An antibody against this site on the carrier domain-containing protein from Acidobacteriota faced two kinds of chemistry at once. Exposed leucines and isoleucines offered a greasy surface to bury, but they lay among acidic side chains, which are costly to strip of water unless given polar partners.

Target sequence: MNDAFILAGIRDVARKHVGWEGPIEPDMRLVEDLSLDSIKLLTLAIEVENRFQICLDPERDHELITVRDLVAAISHQISDTQKPEEENSHRDTEDTE

Starting Fv: VH: QVQLVQSGAEVKKPGSSVKVSCKASGGSPFSYGNSWVRQAPGQGLEWMGWIVPFFGVANYAQKFQGRVIITADESSNTAYMELNSLKSEDTAVYYCAKIRPSSSDSKSSNPRKFKDIWGQGTMVTVSS VL: DIVLTQTPLSLPVSLGDQASISCRSSQSVKDFDGFTGLHWYLQKPGQSPKLLIYKVSNRYSGVPDRFSGSGSGTDFTLKISRVEAEDLGVYFCSQLSDSETVTFGAGTKLELK

The structures and outcomes here were all computed, and no binding was measured. Numbering runs sequentially along each chain, with binder residues marked VH or VL.

In the starting model, CDR-H2 laid VH W50, F54, F55 and V57 against the hydrophobic surface. CDR-H3 reached target I46 and E47, while the VL loops lay near target H17 and I39.

There was reason to expect that the first step, VH F55Y with VH S103P, made binding far weaker. VH F55 had nestled among target L30, L41, A45 and L64, and VH S103 in CDR-H3 had hydrogen-bonded to target E47. The variant could not be placed reliably. A hydroxyl among nonpolar groups, or a proline unable to donate that hydrogen bond, could have been responsible.

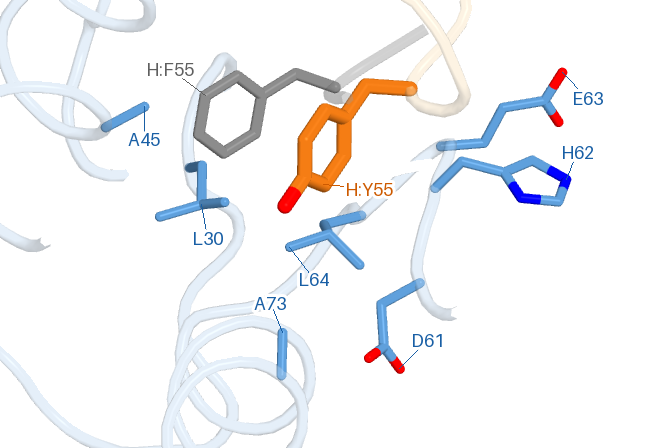
VH F55Y laid onto the earlier pose, with the old side chain gray, the new one orange, and target residues including L30, A45 and L64 blue. Each close-up shows one of several predicted models, with close polar atoms joined by dashes; a bond that most other predictions lack is treated as absent in the text.

Carrying VH F54R and VH D105R, the binder was predicted to attach much less firmly. VH F54 had rested on the target loop around L56, P58 and L64, bonding backbone to backbone with E63 and L64, whereas VH D105 in CDR-H3 had no regular partner. No dependable pose emerged. Arginine's charge may have suited that loop poorly, though neither swap was tested alone.

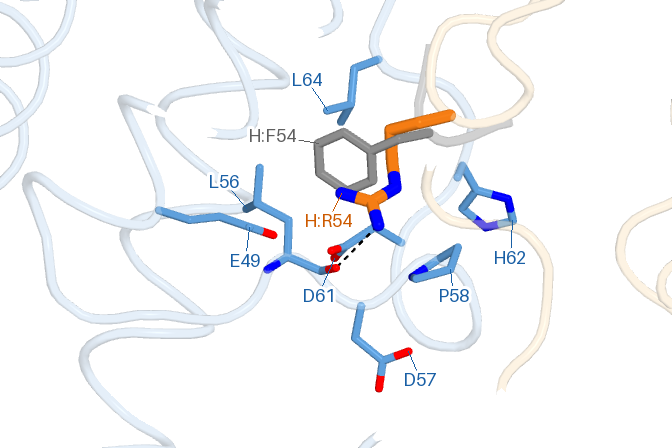
VH F54R beside target L56, P58, D61 and L64.

VH S106L with VL R59S appeared to impair predicted binding. These positions, in CDR-H3 and CDR-L2, made no lasting contact with the target before or after, so the contacts did not explain the loss. The starting Fv remained the best design so far.

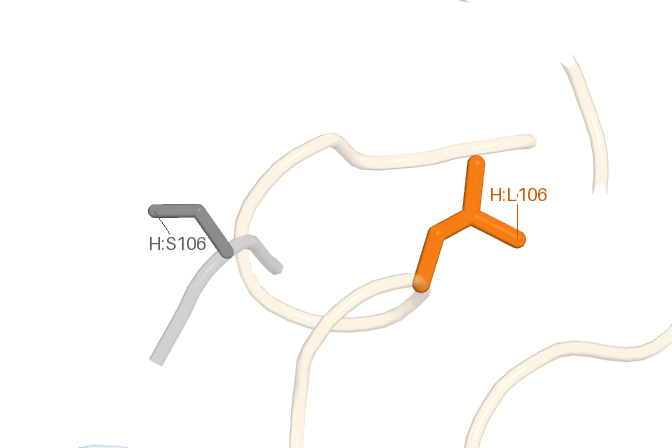
VH S106L, with the old binder laid onto the new pose and no target residue near enough to draw.

The thing to know about VH D105E with VL F32L was that the pair strengthened the modelled interaction. In CDR-L1, VL F32 had lain against target K16, V18 and G19; in a shifted pose, the leucine met the helix at K40 and T43. VH E105 found no stable partner, but VH S104 gained hydrogen bonds to target E47, and VH P101 reached target I39. The smaller leucine may have let both loops settle onto the helix. Both swaps entered the best design so far.

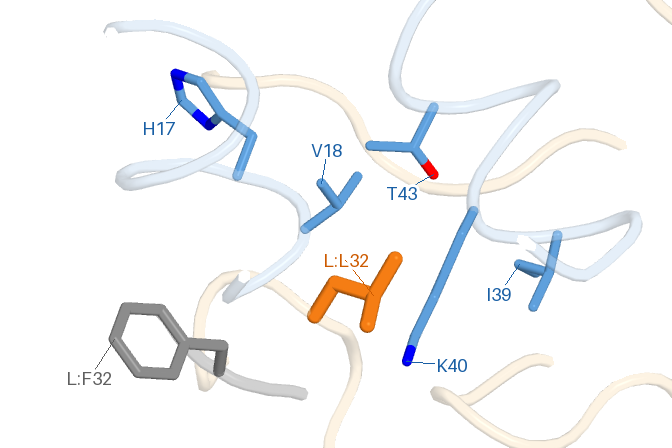
VL F32L near target V18, K40 and T43, with the old binder laid onto the new pose.

For VL K30E, L32K and D33F together, computed binding was lower. VL position 30 stayed clear of the target, and the new lysine left target K40 and T43 to graze V18 and G19. VL F33 traded the aspartate's hydrogen bond to target H17 for packing along K16 to G19. The pose moved and the recent CDR-H3 gains vanished, perhaps because lysine was unwelcome beside target K40.

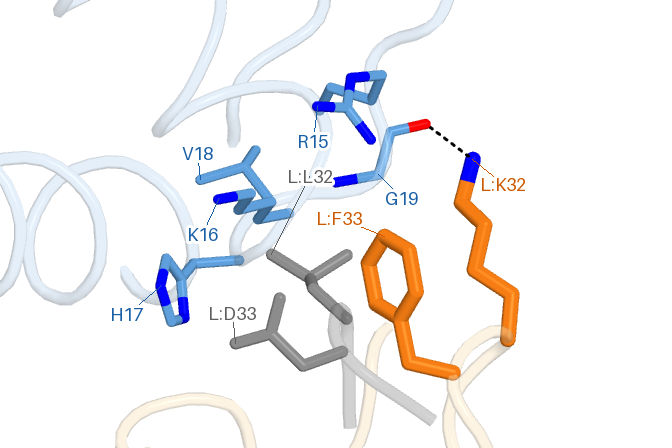
VL D33F and L32K near target K16, H17, V18 and G19, with the old binder laid onto the new pose.

There was reason to expect that VH F55W with VL D98S made binding much weaker. VL D98 in CDR-L3 had only brushed target I39, while VH F55 had sat in the leucine-lined pocket. The variant gave no trustworthy pose, but together with the tyrosine result it suggested little room there for more than phenylalanine.

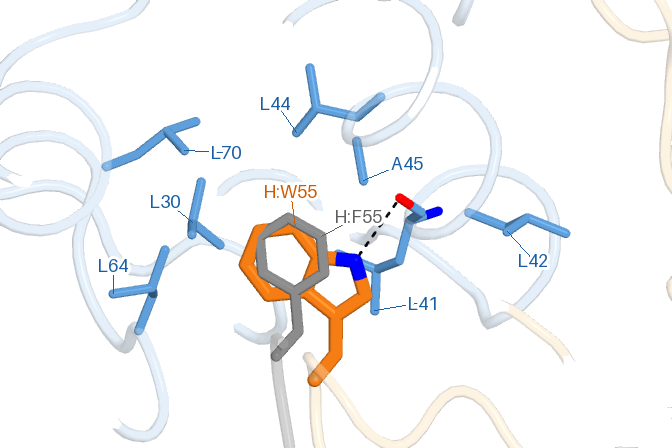
VH F55W among target L30, L41, A45 and L64.

With VL L32K, S99D and E100S, the binder was expected to hold far less firmly. VL E100 in CDR-L3 had hydrogen-bonded to the side chain and backbone of target S38, despite the nearby negative charge of D37. Serine bonded instead to target D37 and the I39 backbone, while VL K32 and D99 found no steady partners. The pose shifted, and VL D33 lost target H17. Any relief from charge repulsion was apparently outweighed.

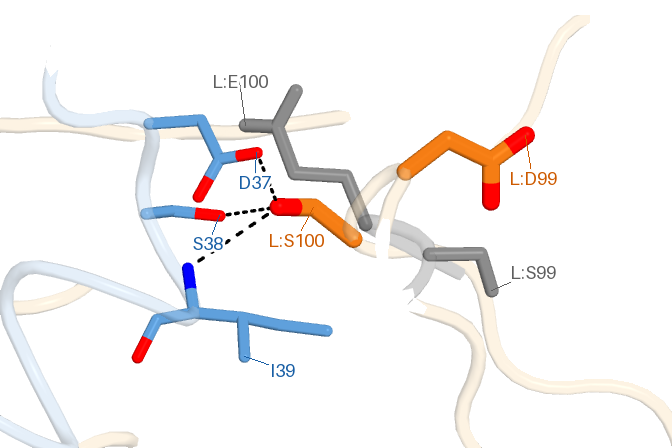
VL E100S and S99D beside target D37, S38 and I39.

VL L32T with VL E100G appeared to impair modelled binding. Threonine did not keep the leucine's hold on target K40 and T43, and glycine gave up the S38 hydrogen bonds, merely skimming I39. New contacts elsewhere, including VL F35 on target I39, did not seem to compensate. Both replacements may simply have been too short.

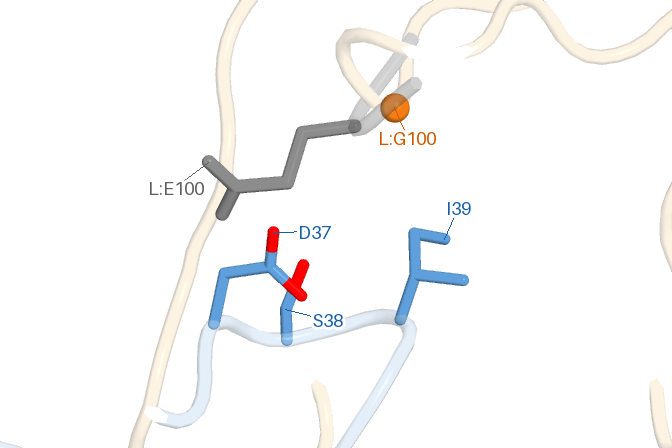
VL E100G beside target D37, S38 and I39.

The main point about VH S31T with VH K115G was that they greatly weakened the predicted interaction. VH S31 in CDR-H1 had leaned on target P58, whereas threonine only grazed E49, L56 and P58. Glycine removed a faint CDR-H3 contact with target E97. The pose changed, and VL E100 lost a hydrogen bond to target S38. Such small losses hardly explained the drop, though glycine may have loosened CDR-H3.

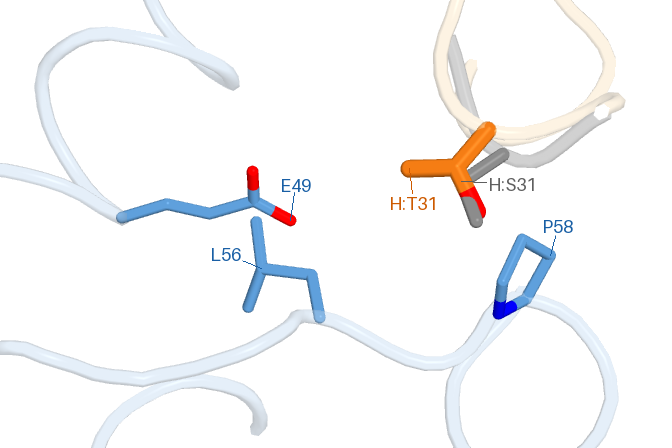
VH S31T near target E49, L56 and P58.

For VH F54L, S102E and F114W, predicted binding was higher. Leucine kept the packing against target L56 and L64 and the backbone bond to L64, but released P58, D61 and E63. In CDR-H3, VH E102 just reached target I46, and VH W114 stayed off the target. As the pose adjusted, VH S103 hydrogen-bonded to target E47, and VH E105 to target H17. A smaller hydrophobic anchor or a reshaped CDR-H3 could have allowed this. All three swaps joined the best design so far.

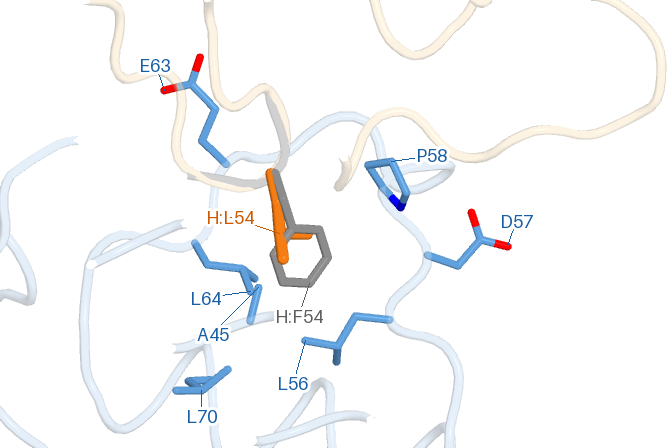
VH F54L beside target L56, P58, E63 and L64.

Carrying VH K113R, VL D33Y and VL L96R, the binder was predicted to attach far less firmly. VL Y33 lay against target H17, T43 and E47 and hydrogen-bonded to E47, where the aspartate had faced a like charge. VH R113 exchanged a slight touch on target D95 for packing against C55, and VL R96 in CDR-L3 lost the leucine's light contact with target I39. The pose shifted and CDR-H3 lost hydrogen bonds to target H17 and E47, so the arginines may have disturbed that loop.

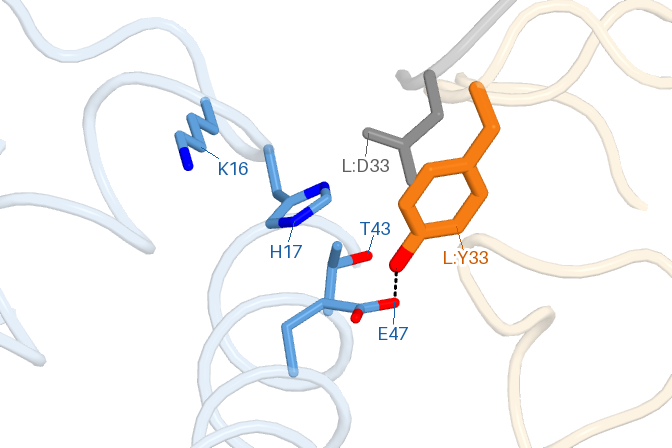
VL D33Y beside target K16, H17, T43 and E47.

VH V57L, E102R and K113Y together appeared to impair computed binding severely. VH V57 had fitted against target S38 and L41, while the other two had only glancing contacts. With no reliable pose, the cause stayed open: leucine might have crowded the helix, or the altered charges might have upset CDR-H3.

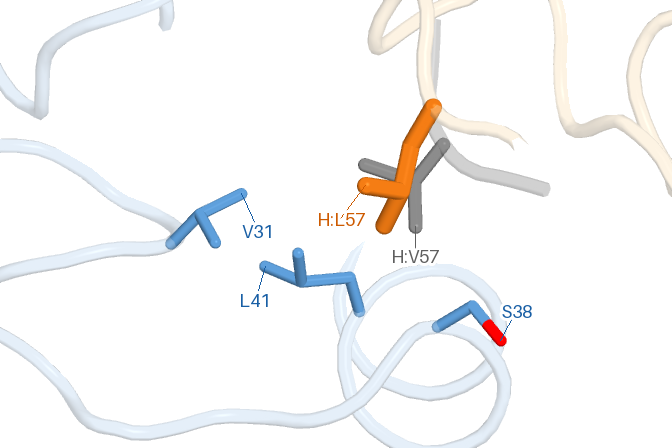
VH V57L near target V31, S38 and L41.

The thing to know about VH G33A with VL D33Y was that they strengthened the predicted interaction. Alanine in CDR-H1, like the glycine before it, scarcely met target L42. Tyrosine again replaced a hydrogen bond to target H17 with one to E47, and covered H17 and T43. VH S31 gained a backbone bond to target E49, although VH S103 lost its bonds to target E47 and N50. Turning a repulsion into a hydrogen bond plausibly helped, and alanine may have steadied its loop. Both were kept in the best design so far, which cast more suspicion on the tyrosine's earlier arginine companions.

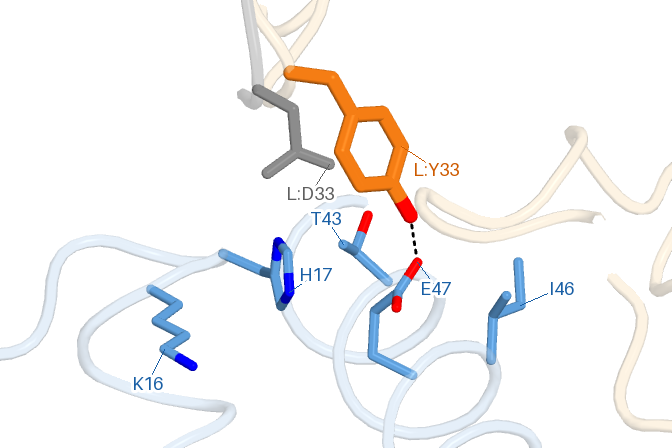
VL D33Y with target H17, T43, I46 and E47.

For VH R100G with VH N110S, both in CDR-H3, modelled binding was lower. VH R100 had lain across target I46 and formed a salt bridge with E49; glycine did neither. VH position 110 merely moved a faint contact from target D92 to N50. In the shifted pose, VH Y32 took over from VH S31 in bonding to target E49, probably a poor substitute for a charged partner.

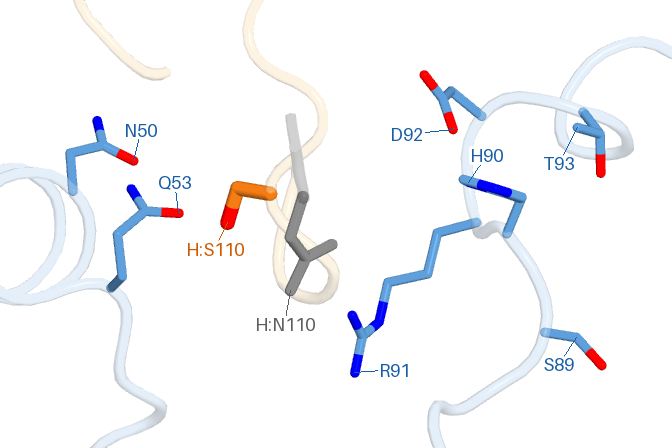
VH N110S near target N50, Q53 and D92.

There was reason to expect that VH S31N with VH R112Y left binding about as strong as before. Asparagine lost the serine's hydrogen bonds to target E49. Tyrosine in CDR-H3 kept the arginine's bond to the target I54 backbone, and packed against E49 instead of bonding to it. VH L54 gained a backbone bond to target E63, which may have offset the losses. Neither swap was kept.

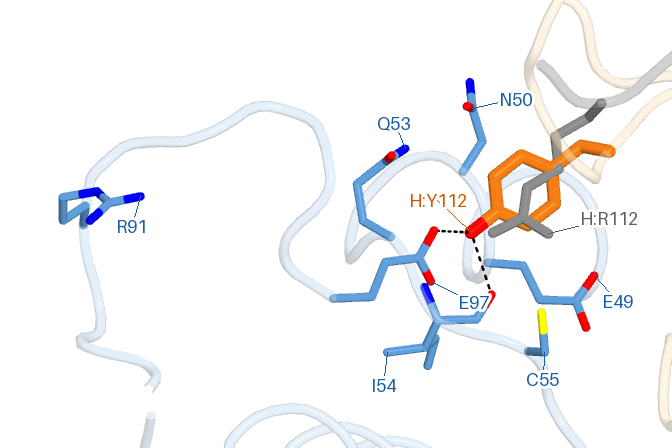
VH R112Y beside target E49, N50, I54 and C55.

The best design overall came from the thirteenth step and was predicted to bind far better than the start. It carried VH G33A, F54L, S102E, D105E and F114W, with VL F32L and D33Y.

Final Fv: VH: QVQLVQSGAEVKKPGSSVKVSCKASGGSPFSYANSWVRQAPGQGLEWMGWIVPLFGVANYAQKFQGRVIITADESSNTAYMELNSLKSEDTAVYYCAKIRPESSESKSSNPRKWKDIWGQGTMVTVSS VL: DIVLTQTPLSLPVSLGDQASISCRSSQSVKDLYGFTGLHWYLQKPGQSPKLLIYKVSNRYSGVPDRFSGSGSGTDFTLKISRVEAEDLGVYFCSQLSDSETVTFGAGTKLELK

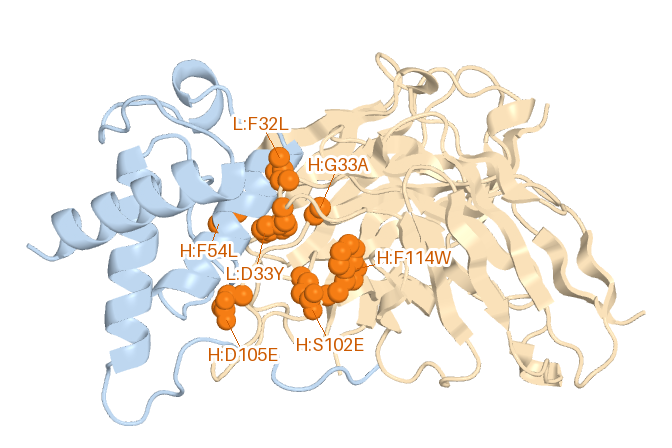
The final complex, with the target pale blue, the binder pale orange and side chains that differ from the start as orange spheres.

Because swaps always came in groups, the preferences at single positions were inferences. On the target's hydrophobic surface, the predictions favored a CDR-H2 with phenylalanine at VH 55 and leucine at VH 54, flanked by VH W50 and V57. They also favored an aliphatic side chain at VL 32, against target I39, K40 and T43. Around that core they favored specific polar partners: VH R100 for target E49, the hydroxyls of VL Y33 and VH S104 for target E47, and VL E100 for target S38, even with D37 close by.

The predictions went against designs with larger rings at VH 55, lysine or threonine at VL 32, or shortened side chains at VH 100, VH 115 and VL 100. Although the target is acidic, every step that introduced an arginine was predicted to bind far worse, so the models favored keeping well-placed charges over adding positive ones.